Q: The target is UPF0102 protein DEI97_010465 from Curtobacterium.

Target sequence: MTNRADRPDVGGALPRRDPRRTTGNVGEDHAVEWLERHGFSIIDRNWRCARGEVDIVARDGDTIVFIEVKTRTGQTTGHPLEAVTPRKLARIRQLVPAWFHAHRDQTARAIRIDCIAVTMIADHVAIEHVEALG

Starting minibinder: MRVTISPPGLARRLAREEFRRHRDEIARLLPGEPLERVGVDPDEALRDAEVEVEVDEDGRVTYIEFRVPVETPDGLRYKYTKVIFFPPARR

In silico complex, binder last:
Amino acid sequence: MTNRADRPDVGGALPRRDPRRTTGNVGEDHAVEWLERHGFSIIDRNWRCARGEVDIVARDGDTIVFIEVKTRTGQTTGHPLEAVTPRKLARIRQLVPAWFHAHRDQTARAIRIDCIAVTMIADHVAIEHVEALG
Amino acid sequence: MRVTISPPGLARRLAREEFRRHRDEIARLLPGEPLERVGVDPDEALRDAEVEVEVDEDGRVTYIEFRVPVETPDGLRYKYTKVIFFPPARR
């Protein structure tokens, strides 16, 4: 992290890191790959409205699934699923009508809220998918 | 070439052996207690899970998947799935 006052921002600056390559973005990419391998079709990523955001919206057959993705490295304490709280789930539920209003071409027989936890340690990746959190 | 191990007893034995072989590297990938907060009992999940294992041409495990089944009116579904990807051999 650079000093906020002294970091040079000269012409020809060479960023050392692609901002789109954060730990969260890499974890979300793994979640998408896992979902597609398991028959989900991705509709949205990082969808936002005035009431909040959803990491992934996907179709699983006749069900539209709203998916929270949590990513951790092996150096991070705590389990990624601990961050999925009843308050977060309630907020996601409140987004559902707004999402369908914005996606009038989408129909579903059911909706579901799932969570995917991605843990990355060295070259190993673990994915945990919990169906129907609420 | 990669192949999926289909017999459930063989898949479970291969998964257990791989855990023993790599326990220092993957122990942090097997969190237990926090899963109960989302309605998954870790001991029950491991007992009841369906296990799928993939191996490479040298017989090395490259993929383990655990799926905890739940019967629903719409058929069999999986409440909880855990997957571990092992890096391929470079040699």

A: All structures and binding outcomes here are computed predictions, not laboratory measurements.

Q: What do the binder substitutions L29R in helix 2 and I84V in strand 4 do?

A: They are predicted to diminish binding greatly, so the starting design remains the baseline. Binder Leu29 rests against target Thr119 and Ile121, while binder Ile84 only grazes the target. A charged arginine may suit the leucine's site poorly, but the candidate cannot be placed reliably enough to tell.

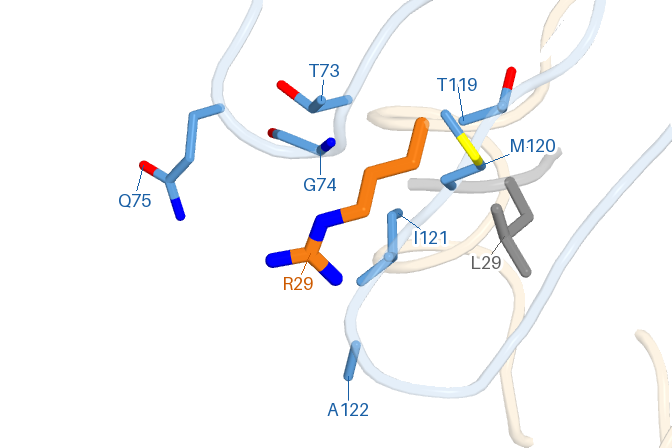
L29R overlaid on the earlier pose near target Thr119 and Ile121, with the old side chain gray, the new one orange and target residues blue. In every panel, a dashed line is a polar contact in that particular model; only those that persist from model to model count as bonds in the text.

Q: How about R28H in helix 2 with K79I in strand 4?

A: Predicted binding is weaker. Binder His28 gains contact with target Thr76 and Ile121. Binder Ile79 still pairs its backbone with target Glu131, but its hydrocarbon side chain cannot replace the lysine's hydrogen bonds to the backbone of target Glu131 and Ala132.

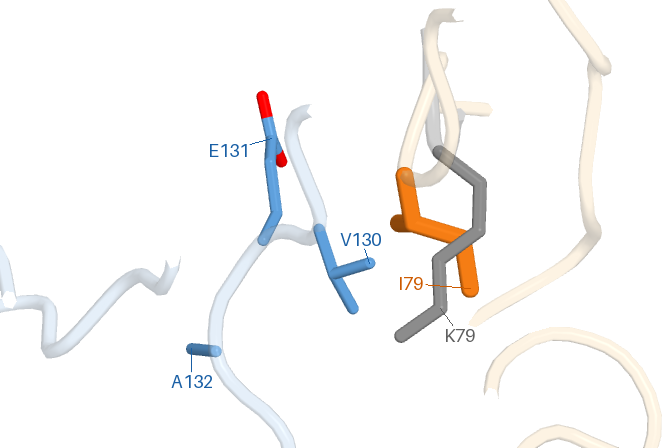
K79I beside target Val130, Glu131 and Ala132.

Q: And P34Y in helix 3 with Y78F in strand 4?

A: This pair is predicted to boost binding and becomes the baseline. The pose shifts, and where the proline met target His79 and Glu82, the tyrosine covers His79, Leu81 and Val130. Binder Tyr78 only brushed target Glu131, whereas the phenylalanine settles against Val130. Both rings plausibly help bury this hydrophobic patch.

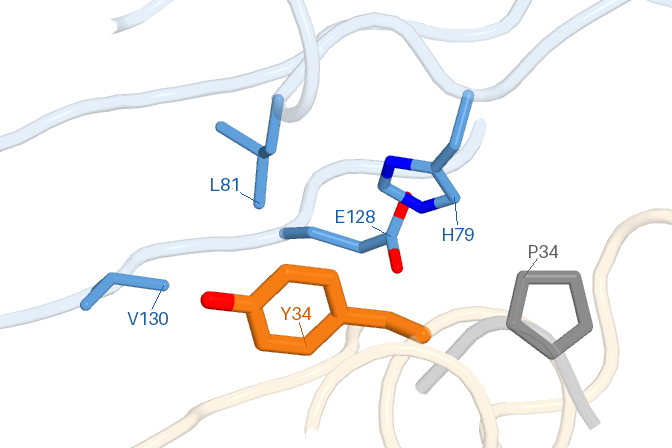
P34Y near target His79, Leu81 and Val130, with the old binder overlaid on the new pose.

Q: What happens with T81L and F85P, both in strand 4?

A: Predicted binding is far weaker, and no dependable pose emerges. In the baseline, both binder residues touch target Trp34, and their backbones pair with target His129 and Val125, respectively. Proline lacks a backbone amide hydrogen, so it may disrupt that pairing.

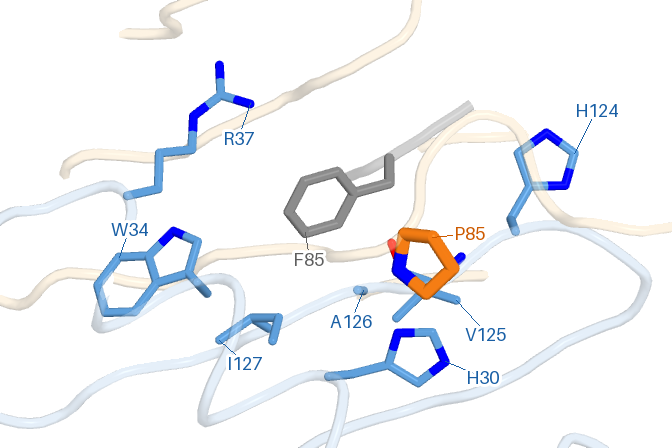
F85P overlaid on the earlier pose near target Trp34, Val125 and Ile127.

Q: What does F78D do?

A: It is predicted to diminish binding. The phenylalanine covered target Val130, while the aspartate finds no lasting partner, probably because a short, charged side chain is a poor match for that nonpolar surface.

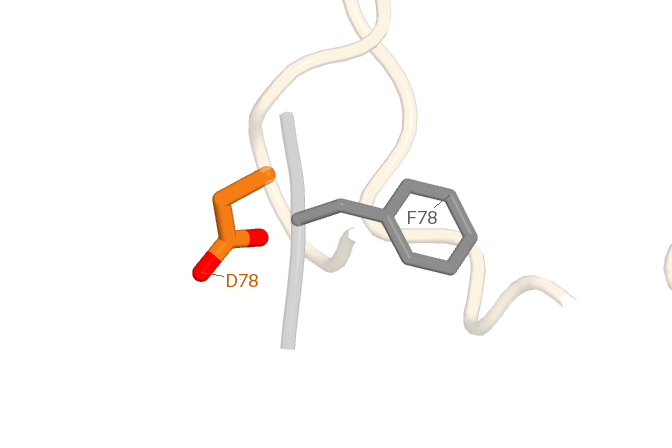
F78D with the old binder overlaid on the new pose and no target residue close enough to draw.

Q: And F85P alone?

A: Predicted binding falls sharply. The proline touches target His124 and Val125, but the backbone hydrogen bond to Val125 and the ring's contacts with Trp34 and Ile127 disappear, and the binder shifts. This substitution is damaging even without T81L, likely through losing both pairing and packing.

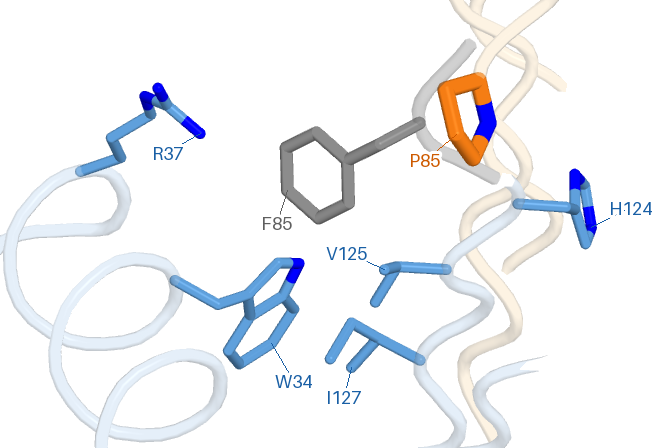
F85P among target Trp34, His124, Val125 and Ile127.

Q: How does K79V with F85M fare?

A: The candidate has weaker predicted binding. Binder Val79 still touches target Glu131 but loses the backbone hydrogen bond. The methionine preserves the contacts with target Val125 and Ile127 but not Trp34. Either substitution could be responsible.

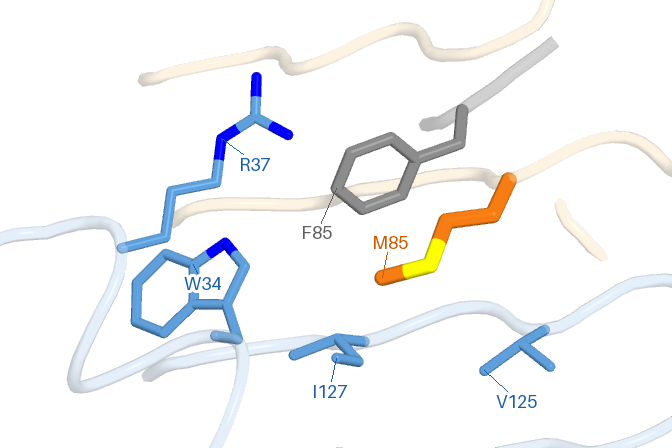
F85M near target Trp34, Val125 and Ile127.

Q: What about K82R and F85E, on the same strand?

A: Together they are predicted to diminish binding substantially. Binder Arg82 stays against target Glu128 without the lysine's salt bridge. Binder Glu85 keeps its backbone pairing but gives up packing against target Trp34, Val125 and Ile127, a hydrophobic surface that probably disfavors a carboxylate.

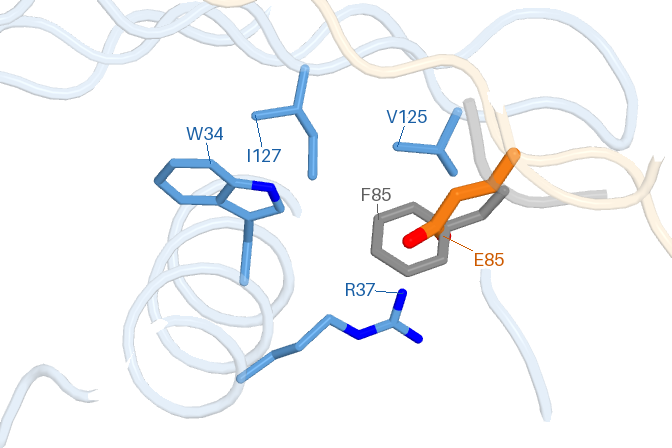
F85E beside target Trp34, Val125 and Ile127.

Q: Suppose helix 3 takes E33P and Y34P?

A: Predicted binding weakens. Binder position 33 loses its salt bridge to target Arg72, and position 34 keeps target His79 and Leu81 but no longer reaches Val130. Consecutive prolines may also strain the helix.

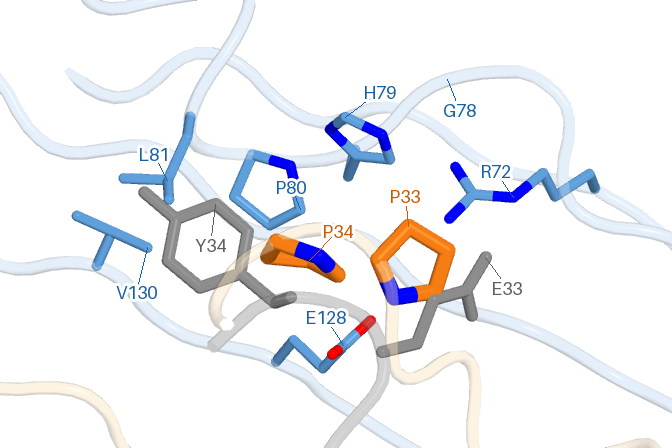
E33P and Y34P near target Arg72, His79, Leu81 and Val130.

Q: What comes of L29R with K82N?

A: Much weaker predicted binding, with the binder's placement left uncertain. In the baseline, the leucine nestles among target Thr119, Ile121, His124 and Ala126, and the lysine forms a salt bridge with Glu128. Adding charge at the first site and removing it at the second could both cost something.

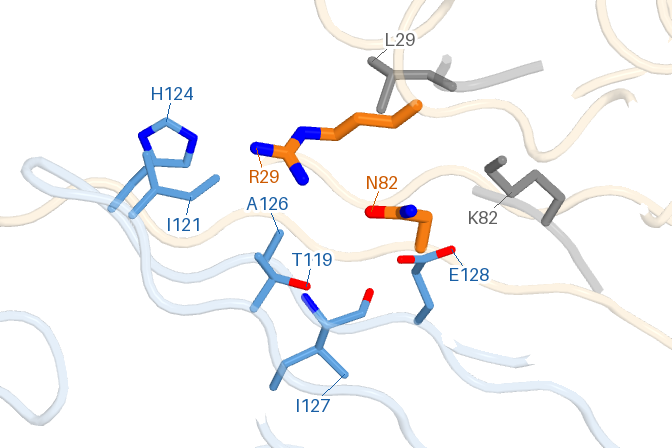
L29R and K82N with target Thr119, Ile121, His124 and Glu128.

Q: And V83A with F85L in strand 4?

A: Predicted binding is stronger, and both substitutions join the baseline. The backbone bonds to target Ile127 and Val125 persist. Alanine touches target Trp34 as valine did, while leucine keeps only Ile127 of the phenylalanine's packing partners, and binder Ile84 gains target His124. Smaller side chains may let the strand seat better, though the contacts alone don't explain the gain.

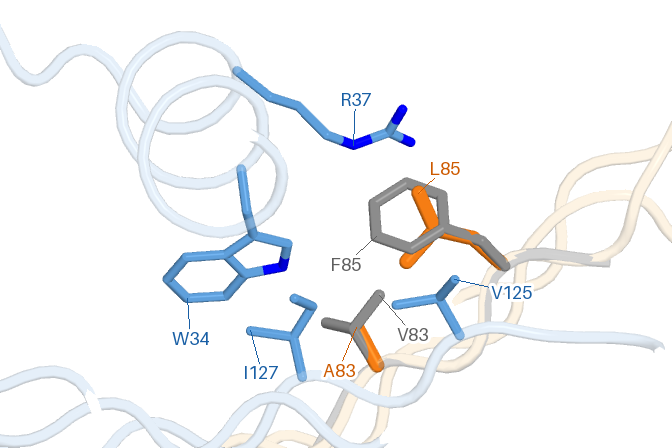
V83A and F85L beside target Trp34, Val125 and Ile127.

Q: How do E33I and I84T compare with that baseline?

A: They are predicted to diminish binding greatly. Binder Glu33 has no regular partner in this baseline, and isoleucine there only skims target His79. Threonine meets target His124 as Ile84 did, though it is more polar, and binder Tyr80 loses target Val130. These modest changes leave the size of the drop unexplained.

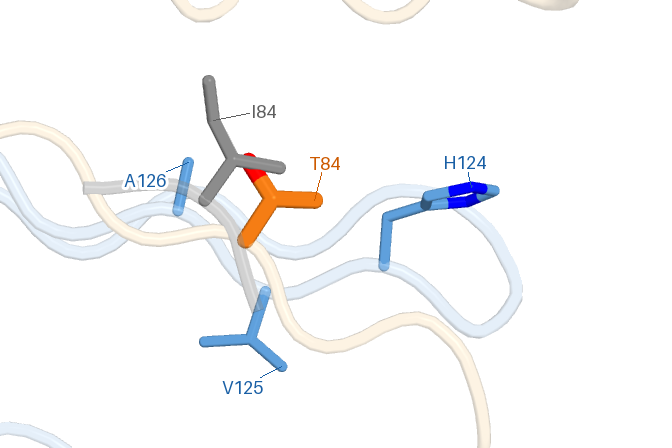
I84T near target His124, Val125 and Ala126.

Q: What about A83L?

A: Binding is predicted to weaken. Leucine retains the alanine's contacts and adds packing against target Ile127, but binder Glu54 loses its salt bridge to target Arg37, and binder Tyr63 its hydrogen bond to target Trp34. The extra bulk may push these partners apart.

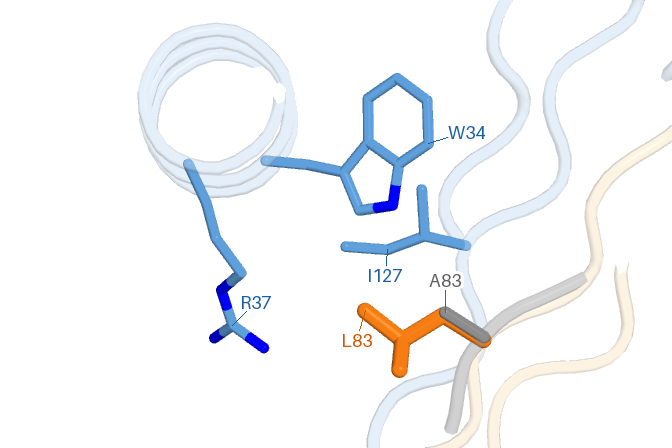
A83L among target Trp34, Arg37 and Ile127.

Q: What does Y80G do in strand 4?

A: It diminishes predicted binding. The tyrosine hydrogen-bonded to target Glu128 and lay across it and Val130, whereas glycine merely brushes His129. The pose moves and binder Tyr34 leaves target His79 and Leu81, suggesting that the missing ring helped position the binder.

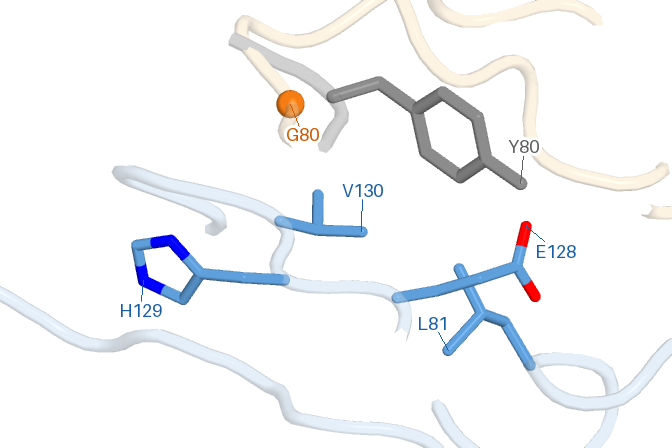
Y80G near target Glu128, His129 and Val130.

Q: And K79L with P87Q, in the loop after that strand?

A: Predicted binding is weaker for this candidate. Leucine keeps the backbone bond to target Glu131 but not the lysine's packing, and glutamine trades the proline's packing against target Asp123 for a backbone bond. Binder Tyr34 and Tyr63 also lose contacts, so the cause may be partly indirect.

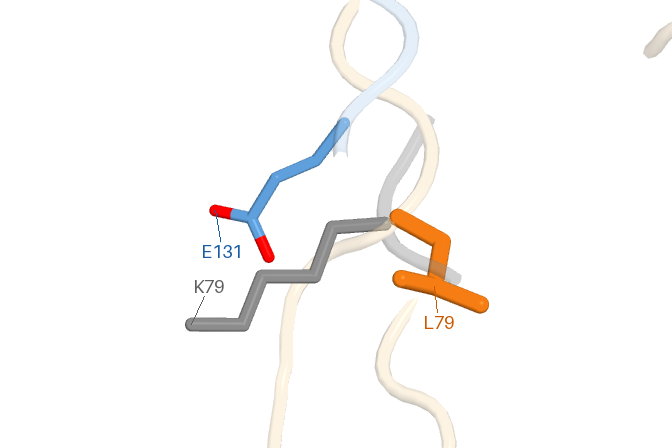
K79L beside target Glu131.

Q: How does L29F turn out?

A: It is predicted to boost binding and is carried into the baseline. By now binder Leu29 has no consistent target contact, whereas phenylalanine reaches target His124, plausibly because its larger, flat ring suits the histidine. Binder Arg28 also gains a salt bridge to target Asp123, although binder Tyr80 loses target Val130.

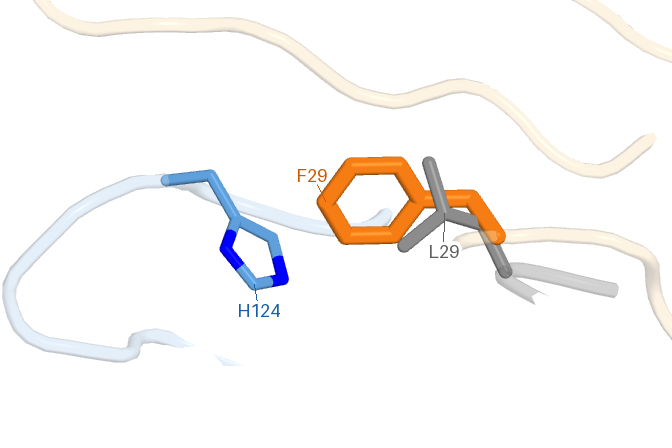
L29F beside target His124.

Q: What happens with A83K?

A: Predicted binding drops steeply. Lysine keeps the alanine's contacts with target Trp34 and Ile127, but binder Tyr63 loses its hydrogen bond to Trp34, and binder Glu65 its packing against target His38. A long, charged side chain seems to fit this nonpolar spot even less well than leucine.

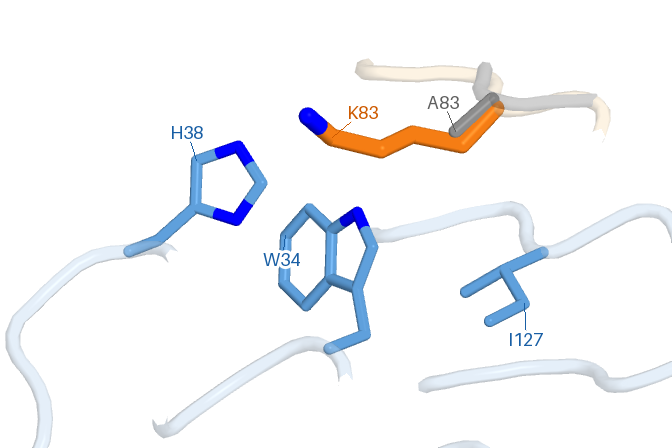
A83K among target Trp34, His38 and Ile127.

Q: What about R37N in helix 3 with F78L?

A: Predicted binding is essentially unchanged, so the baseline stays. Binder position 37 goes from no stable contact to grazing target His79. Leucine covers target Val130 as phenylalanine did and adds Ala132, suggesting that position 78 needs a hydrophobic group more than a ring.

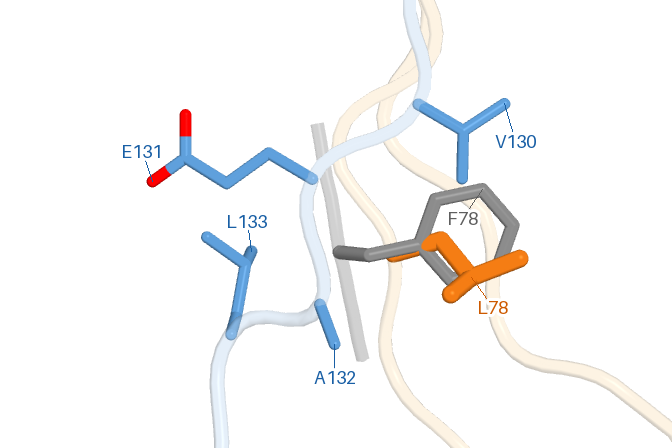
F78L near target Val130 and Ala132.

Q: And F29K with R37P?

A: The pair is predicted to diminish binding severely. The pose changes, with the lysine lying against target His79 instead of the ring's partner, His124. Binder Arg28 loses its salt bridge, and binder Tyr34 and Phe78 leave target Leu81 and Val130. Binder position 37 still has no lasting contact, but proline could distort its helix.

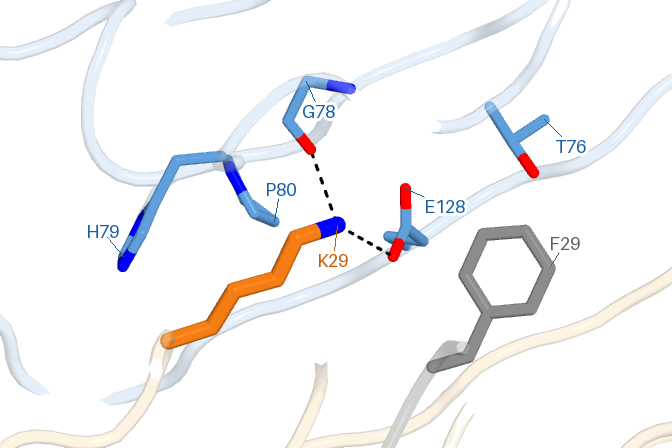
F29K near target Thr76, His79 and Glu128, with the old binder overlaid on the new pose.

Q: Which design is best overall?

A: The one carrying L29F, P34Y, Y78F, V83A and F85L, whose predicted binding is far stronger than the start's, with a confidently modelled interface.

Final sequence: MRVTISPPGLARRLAREEFRRHRDEIARFLPGEYLERVGVDPDEALRDAEVEVEVDEDGRVTYIEFRVPVETPDGLRFKYTKAILFPPARR

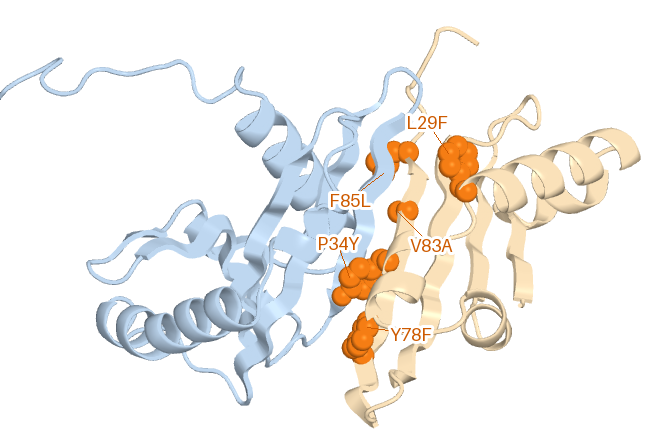
The final complex, with the target pale blue, the binder pale orange and side chains that differ from the start as orange spheres.

Q: What does this target want from a binder?

A: The predictions favor a binder strand whose positions 79, 81, 83 and 85 pair backbones with target Glu131, His129, Ile127 and Val125. Along it, they favor a small alanine at 83 against target Trp34, a hydrophobic residue such as leucine at 85 against Ile127, phenylalanine or leucine at 78 over Val130, and tyrosine at 80 beside Glu128. From the helices, binder Phe29 meets target His124, and binder Tyr34 covers target Leu81 and Val130.

They disfavor proline at binder position 85, bulk at 83, glycine at 80 and aspartate at 78. Avoiding charge at 29 and 85 and keeping binder Lys79, Lys82 and Ile84 also looks preferable, though that evidence comes only from paired substitutions.